Nanobody substitutions against bacterial ammonia monooxygenase

The target, a bacterial ammonia monooxygenase sequence: MSKVREIKSSLNETKLLFECPGCGYAHVVDSRWNFNDDFDKPTFSPSVLVNKDDSTRRCHSFVTDGKIRFLDDCYHELAGKTVDLPDLDLDEWE

The starting nanobody, with both chains numbered sequentially: QVQLVETGGGLVQAGGSLRLSCAASGRSISNAPMAWFRQAPGTEREFVALINRVDRTNYADSVKGRFVISRDNDKNMAYLQMNSLKSEDTAIYYCGAARYLDADLYDDAEGYKYWGQGTQVTVSS

Computed backbone of the complex, before any changes:
Amino acid sequence: MSKVREIKSSLNETKLLFECPGCGYAHVVDSRWNFNDDFDKPTFSPSVLVNKDDSTRRCHSFVTDGKIRFLDDCYHELAGKTVDLPDLDLDEWE
Amino acid sequence: QVQLVETGGGLVQAGGSLRLSCAASGRSISNAPMAWFRQAPGTEREFVALINRVDRTNYADSVKGRFVISRDNDKNMAYLQMNSLKSEDTAIYYCGAARYLDADLYDDAEGYKYWGQGTQVTVSS
Repeated sequence: MSKVREIKSSLNETKLLFECPGCGYAHVVDSRWNFNDDFDKPTFSPSVLVNKDDSTRRCHSFVTDGKIRFLDDCYHELAGKTVDLPDLDLDEWE
Repeated sequence: QVQLVETGGGLVQAGGSLRLSCAASGRSISNAPMAWFRQAPGTEREFVALINRVDRTNYADSVKGRFVISRDNDKNMAYLQMNSLKSEDTAIYYCGAARYLDADLYDDAEGYKYWGQGTQVTVSS
């Protein structure tokens, strides 16, 4: 089951989207990240950092082999924990 | 396809309350991010409130403490309880939804793929 999907920016750049179980939003990475090309067990490097300068919404994680490990500086209750990335349901709204 | 229909708008005096409803049909939207935006004549759509997949909420500063977003996943409904209404709250209110909402676009209309037709809220002094 895919945990990542490709999307296109307005500049026709390919980006990758995954659902974050901690904050309840999707996160988007681009060509600045290395991706192992495995949509079922994705690995991205380096870490994913969202809202770096706003500690009330900061989410900081490593995505490895289909799991997401949250660092302690995340604002949500999964800080410091590792969980599976959610499978994406890609077809019902598209 | 997902279809969204807003109801509950109307004319109300300043200081009053209204409750808006957003009914979804066509497909299940269970736990999908849902938001309310509003638009007054001559302006862009303005973010009002969001409830995301894990039920975290966000509010525009202009409505904090007065408006409450909620949802009922069993009924495929989202709600906006609007209290202490002011004349500046007069607008068409739109319900929006996204399958997956980019964290960077939660308060931007571009983050939402599906929209209702809008319901008019008019607050008289």

All structures and binding effects described here are computed, and none has been measured.

1. In which direction does D104I move predicted binding? Sharply downward, compared with the starting design, which is the reference. Asp104, in the binder's CDR3, only grazes the target's Val50 and Asn51, yet with isoleucine there the model cannot place the nanobody reliably. Such faint contacts do not explain the loss, though aspartate may help shape the loop.

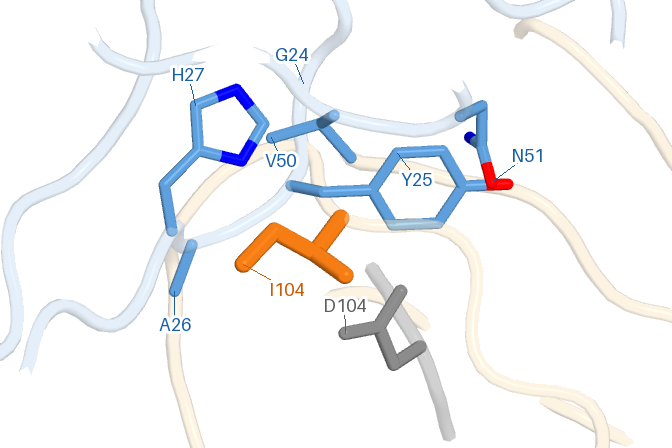
D104I is overlaid on the reference pose near the target's Val50 and Asn51, with the old side chain gray, the new one orange and target residues blue. Each close-up shows one of several predicted models, with close polar atoms joined by dashes; some don't hold up in repeat predictions, and the text doesn't count them.

2. What do A97I and A98L together do to the modelled strength of the complex? They weaken it greatly, leaving no dependable pose. In the reference, Ala97 at the base of CDR3 rests against the target's Trp93, and Ala98 just brushes it. The larger side chains may crowd the base of the loop, but neither can be blamed individually.

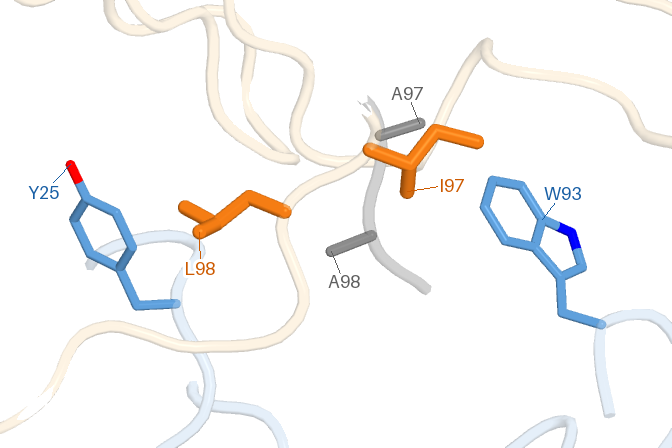
A97I and A98L are overlaid on the reference pose with the target's Tyr25 and Trp93.

3. What is the likely effect of R56K? Probably no real change in binding, so the reference keeps arginine. In CDR2, Arg56 lies against the target's Tyr75, forms a salt bridge with Glu77 and hydrogen-bonds to the Gly22 backbone. Lysine loses the hydrogen bond but retains the other contacts, suggesting that a long, positive side chain does most of what is needed.

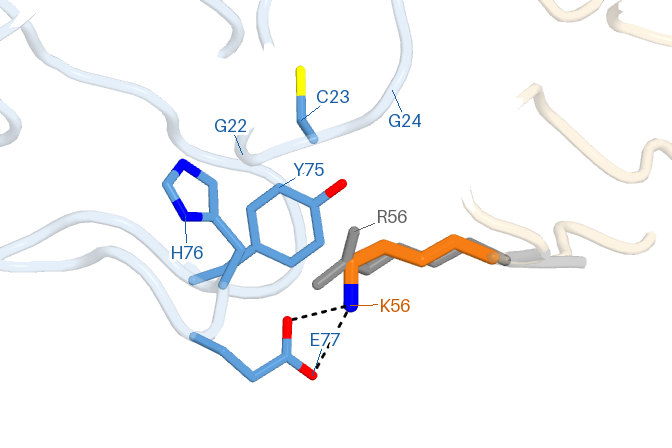
R56K is shown with the target's Gly22, Tyr75 and Glu77.

4. Are A32P and Y100D together likely to hurt the interaction? Yes, the predicted damage is severe, and no trustworthy pose emerges. In the reference, CDR1's Ala32 touches the target's Trp93, while CDR3's Tyr100 lies against Leu17, Glu19 and Leu88 and hydrogen-bonds to the Asp89 backbone. Aspartate would replace a broad ring with a negative charge among acidic neighbors, and proline could distort CDR1. Either might be responsible.

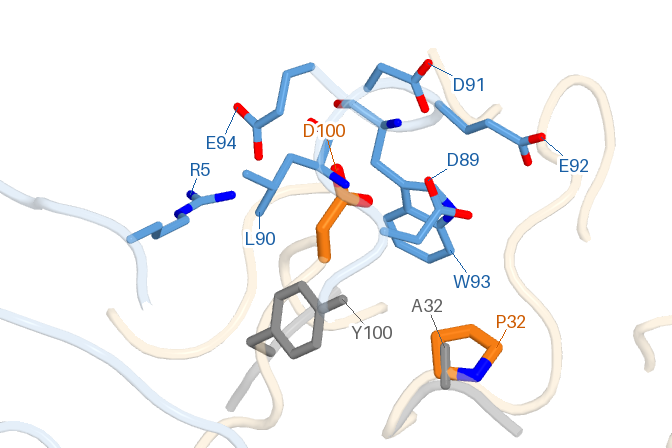
A32P and Y100D are overlaid on the reference pose near the target's Asp89 and Trp93.

5. Is the D102I variant's predicted binding stronger or weaker? Neither; it is about equal, and the substitution is not kept. CDR3's Asp102 skims the target's Ala26 and Val28, whereas isoleucine settles against Val28, a natural hydrophobic partner. Other contacts shift both ways: the binder's Asp104 gains a salt bridge with the target's Arg57, while its Ile29 leaves the target's Trp93. These changes may offset one another.

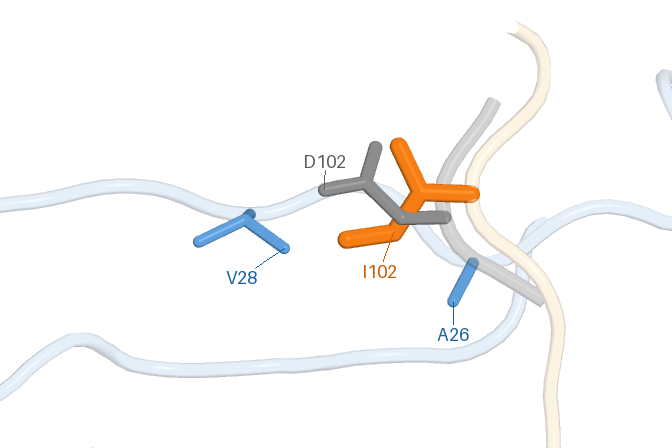
D102I is shown beside the target's Ala26 and Val28.

6. Which way does computed binding go with R99K? It improves, and this variant becomes the reference. CDR3's Arg99 contacts the target's Asp89 and Trp93, with both a salt bridge to Asp89 and a hydrogen bond to its backbone. Lysine keeps all but the salt bridge in this model. The contacts therefore do not account for the gain, although a slimmer side chain may fit more easily.

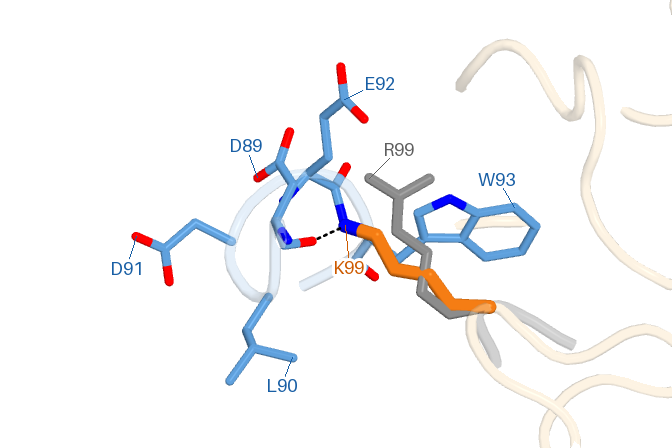
R99K is shown along the target's stretch from Asp89 to Trp93.

7. What does pairing A98V with D102P do to the predicted strength of the complex? Nothing notable, so the pair is not adopted. In this reference Ala98 has no steady contact with the target, and valine only grazes Trp93. Aspartate at binder position 102 now rests against the target's Val28, as does proline. CDR3 seems to tolerate both substitutions together, with little changing at either site.

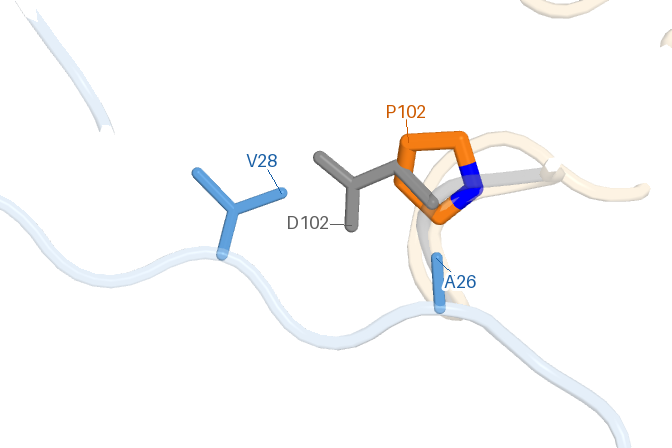
D102P is shown with the target's Ala26 and Val28.

8. What effect should we expect from V54L? Likely a gain in binding, and the substitution joins R99K in the reference. CDR2's Val54 touches the target's Gly24, while the longer leucine covers Cys23 as well. The binder's Arg56 also gains a hydrogen bond to the Cys23 backbone. Glycine leaves the backbone of this target loop accessible, and a little more hydrophobic reach plausibly gives a closer fit.

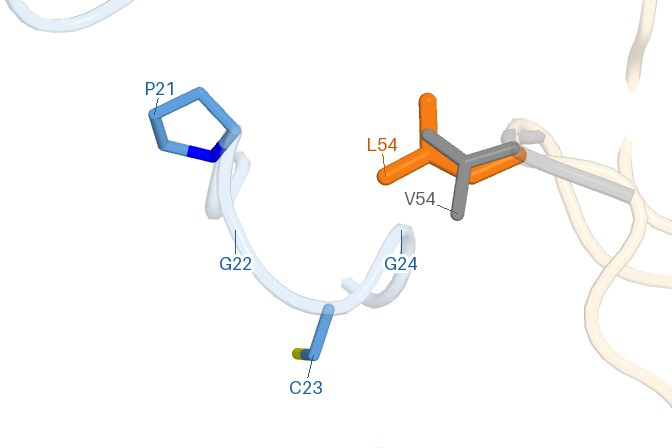
V54L is shown against the target's Pro21, Gly22, Cys23 and Gly24.

9. Is S28Y likely to harm the interaction? No, predicted binding stays about the same, and serine remains. CDR1's Ser28 makes only glancing contact with the target's Glu92 and Trp93. Tyrosine could in principle stack against a tryptophan, but here it merely brushes Trp93, so the added ring appears to find little use.

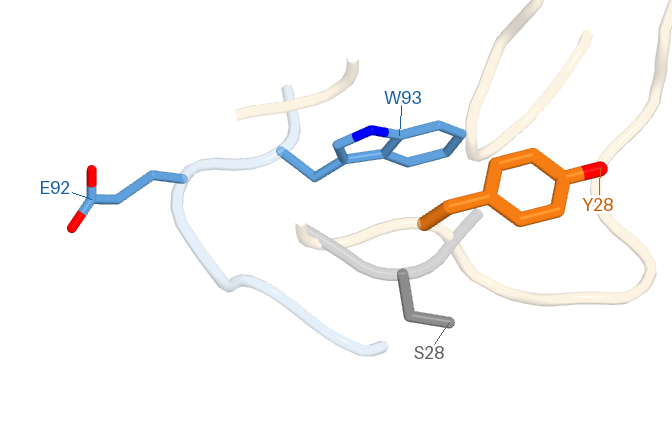
S28Y is shown near the target's Glu92 and Trp93.

10. With A98V and A103E together, is predicted binding stronger or weaker? Stronger, and both enter the reference. CDR3's Ala103 lies against the target's Tyr25 and forms a backbone-to-backbone hydrogen bond with Ala26. Glutamate preserves these contacts, adds hydrogen bonds to His27 and Asn51, and forms a salt bridge with Arg57. At binder position 98, alanine's faint touch on the target's Trp93 disappears with valine. A carboxylate meeting polar and positive partners is an attractive explanation, but neither substitution is tested alone, so the gain belongs to the pair.

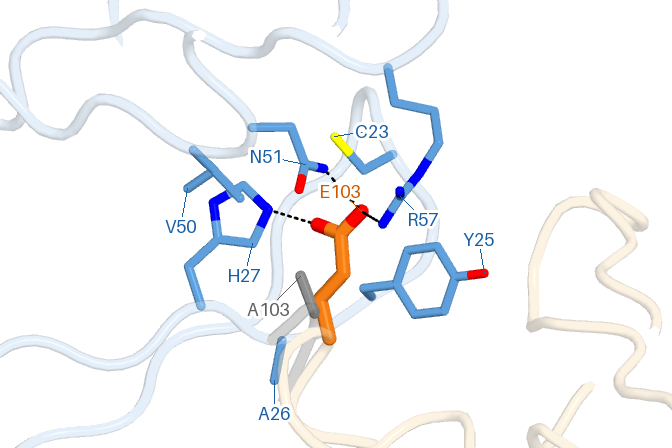
A103E is shown among the target's Tyr25, Ala26, His27, Asn51 and Arg57.

11. In which direction does L50Y shift modelled binding? Steeply downward, so leucine stays. Both leucine and tyrosine at this CDR2 position contact the target's Tyr25, but the neighbors suffer. The binder's Asn52 loses contact with Tyr25, its Asn58 loses a hydrogen bond to that residue, and its Arg56 loses one to Tyr75. The bulkier ring probably disturbs a snug arrangement around Tyr25.

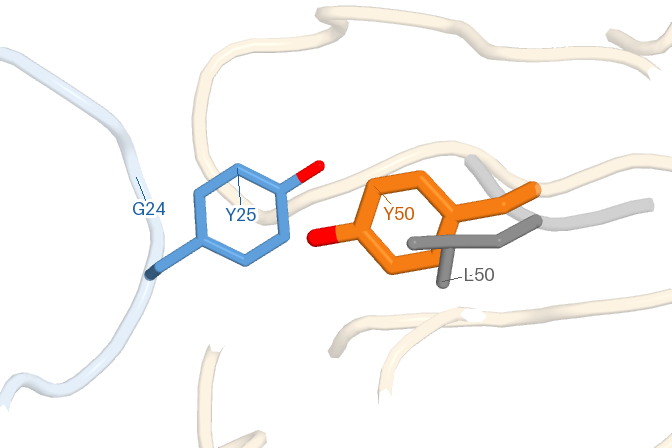
L50Y is shown beside the target's Gly24 and Tyr25.

12. What does L54W do to the computed strength of the complex? It weakens it considerably and is dropped. In the reference, the binder's Leu54 covers the target's Gly22, Cys23 and Gly24. Tryptophan keeps Gly24 and reaches Pro21, even hydrogen-bonding to its backbone, but gives up Gly22 and Cys23. The binder's Arg56 also stops resting against the target's Tyr75. Taken with V54L, this suggests a preferred size, with valine a little short and tryptophan too large.

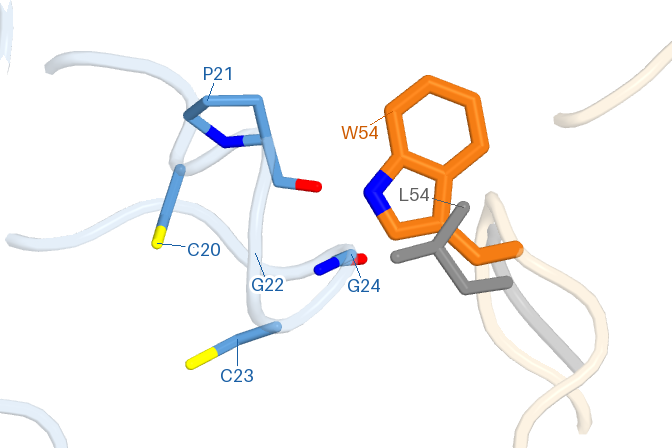
L54W is shown along the target's segment from Cys20 to Gly24.

13. What is the likely result of N52Y? A large predicted loss in binding, leaving the reference unchanged. CDR2's Asn52 hydrogen-bonds to the target's Cys23 backbone and nestles against Gly24 and Tyr25. Tyrosine retains only the Tyr25 contact, while the binder's Leu54 and Arg56 lose hold of the target's Gly22 and Tyr75, respectively. A compact amide seems to suit this close approach to the backbone, where a ring may push CDR2 out of place.

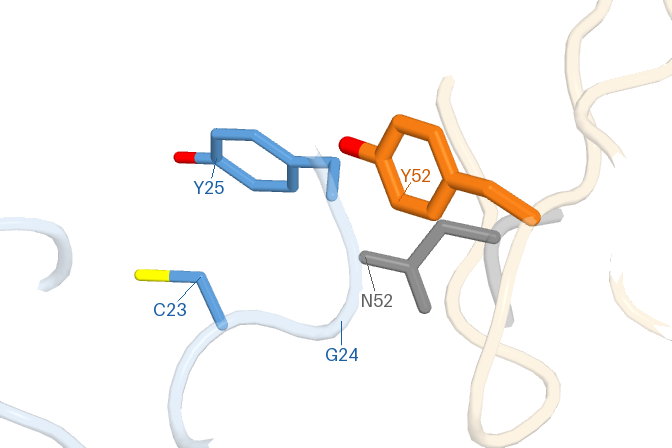
N52Y is shown with the target's Cys23, Gly24 and Tyr25.

14. Would R53E be expected to hurt the interaction? Yes, badly, and the model no longer settles on a reliable pose. In the reference, CDR2's Arg53 forms a salt bridge with the target's Glu19 and touches Gly24. Reversing the charge would set one carboxylate against another, so lost attraction and new repulsion are a plausible cause. Arginine stays.

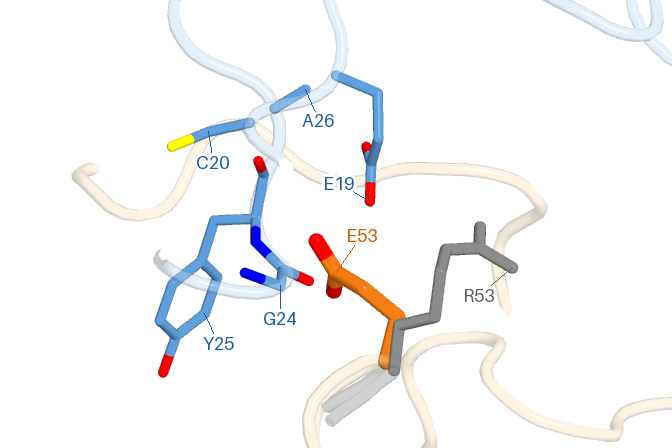
R53E is overlaid on the reference pose near the target's Glu19 and Gly24.

15. Does D102S make predicted binding stronger or weaker? Weaker, so aspartate is retained. The binder's Asp102 rests against the target's Val28, whereas serine only skims Leu17, Ala26 and Val28. Isoleucine and proline both reach Val28 in earlier variants with no predicted penalty, which suggests that filling this space matters more than carrying a negative charge.

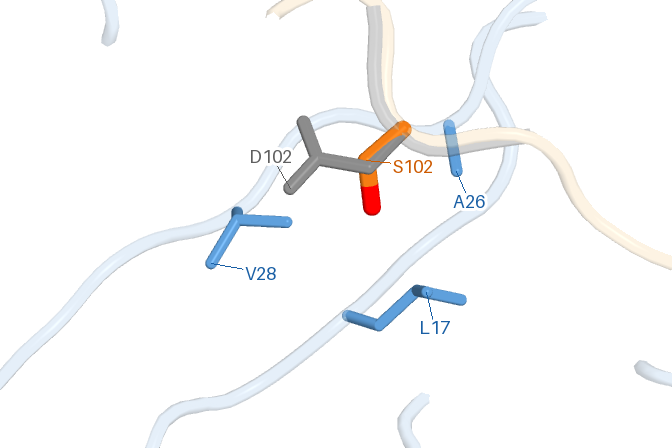
D102S is shown near the target's Leu17, Ala26 and Val28.

16. Which way does Y100A take predicted binding? It deteriorates, and the reference keeps tyrosine. The binder's Tyr100 spans the target's Leu17, Glu19 and Leu88 and hydrogen-bonds to the Asp89 backbone. Alanine loses that bond and makes only faint contact with Leu17, Glu19 and Ala26. The binder's Lys99 also loses the salt bridge it makes with Asp89 in this reference. The large ring probably both fills the patch and steadies its neighbor.

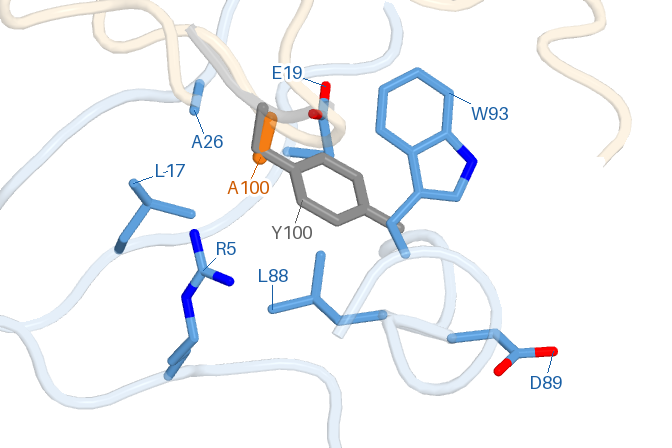
Y100A is shown with the target's Leu17, Glu19, Ala26, Leu88 and Asp89.

17. What do K99L and D102P together do to the modelled strength of the complex? Nothing of note, and neither is kept. Leucine at binder position 99 gives up lysine's salt bridge with the target's Asp89, but still touches that residue and trades Glu92 for Trp93. Proline maintains aspartate's contact with the target's Val28, although the binder's Glu103 loses its backbone hydrogen bond to Ala26. A positive charge at 99 thus seems dispensable, at least in this combination.

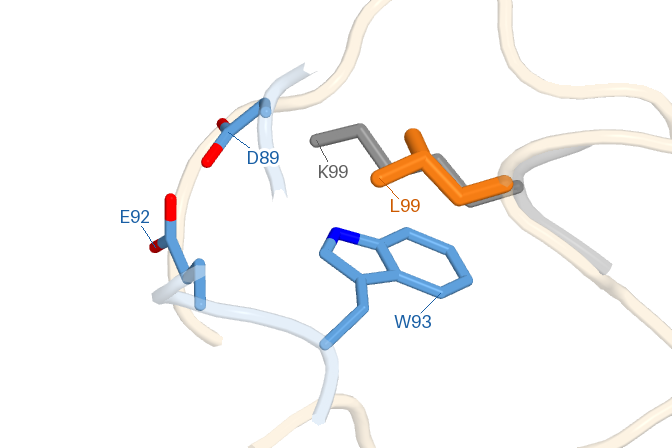
K99L is shown with the target's Asp89, Glu92 and Trp93.

18. What is Y114F likely to do? Probably little to binding, so tyrosine remains. At the end of CDR3, Tyr114 only brushes the target's Glu92 in this reference. Without the hydroxyl, phenylalanine lies against the target's Trp93, which the binder's Ala97 now touches too. These added contacts bring no evident predicted benefit.

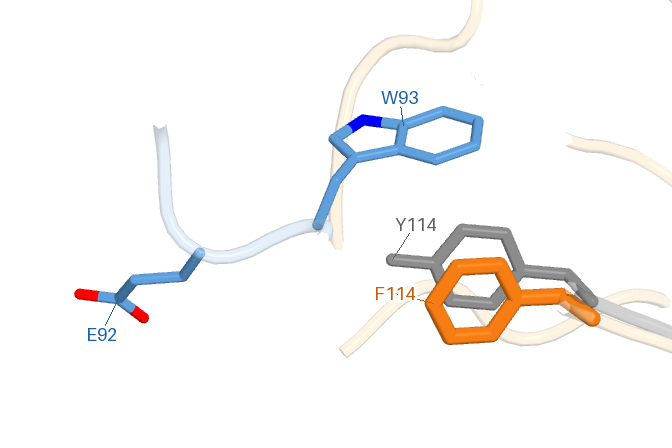
Y114F is shown beside the target's Glu92 and Trp93.

The best design overall carries V54L, A98V, R99K and A103E. It is predicted to bind far better than the starting nanobody, with a confidently modelled interface.

Its sequence: QVQLVETGGGLVQAGGSLRLSCAASGRSISNAPMAWFRQAPGTEREFVALINRLDRTNYADSVKGRFVISRDNDKNMAYLQMNSLKSEDTAIYYCGAVKYLDEDLYDDAEGYKYWGQGTQVTVSS

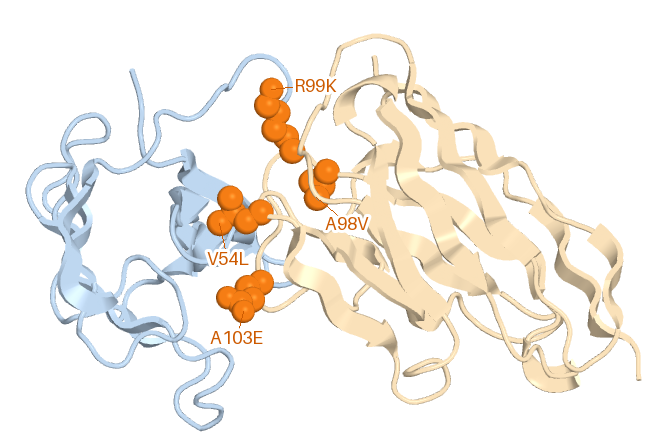
The whole final complex is shown with the target pale blue, the binder pale orange and the side chains that differ from the start as orange spheres.

The predictions favor a binder that fits closely around the target's segment from Gly22 to His27. In CDR2, that means leucine at 50 against Tyr25, a compact hydrogen-bonding asparagine at 52, and a medium-sized hydrophobic residue such as leucine at 54. They also favor arginine at 53 opposite the target's Glu19, and either arginine or lysine at 56 beside Tyr75. The binder's Asn58 supports this arrangement with a hydrogen bond to Tyr25.

In CDR3, the predictions favor tyrosine at 100 across the target's Leu17, Glu19 and Leu88, enough side chain at 102 to meet Val28, and lysine over arginine at 99. The backbones of binder residues 101 and 103 pair with the target's Ala26. Glutamate at 103, favored together with valine at 98, reaches the target's His27, Asn51 and Arg57.

The models argue against bulky aromatic rings at binder positions 50, 52 and 54, a negative charge at 53, and shrinking the side chains at 100 or 102. They also disfavor isoleucine at 104, the pair A97I and A98L, and the pair A32P and Y100D. Changing the binder's residues at 28 or 114, near the target's Trp93, offers little predicted reward in these variants.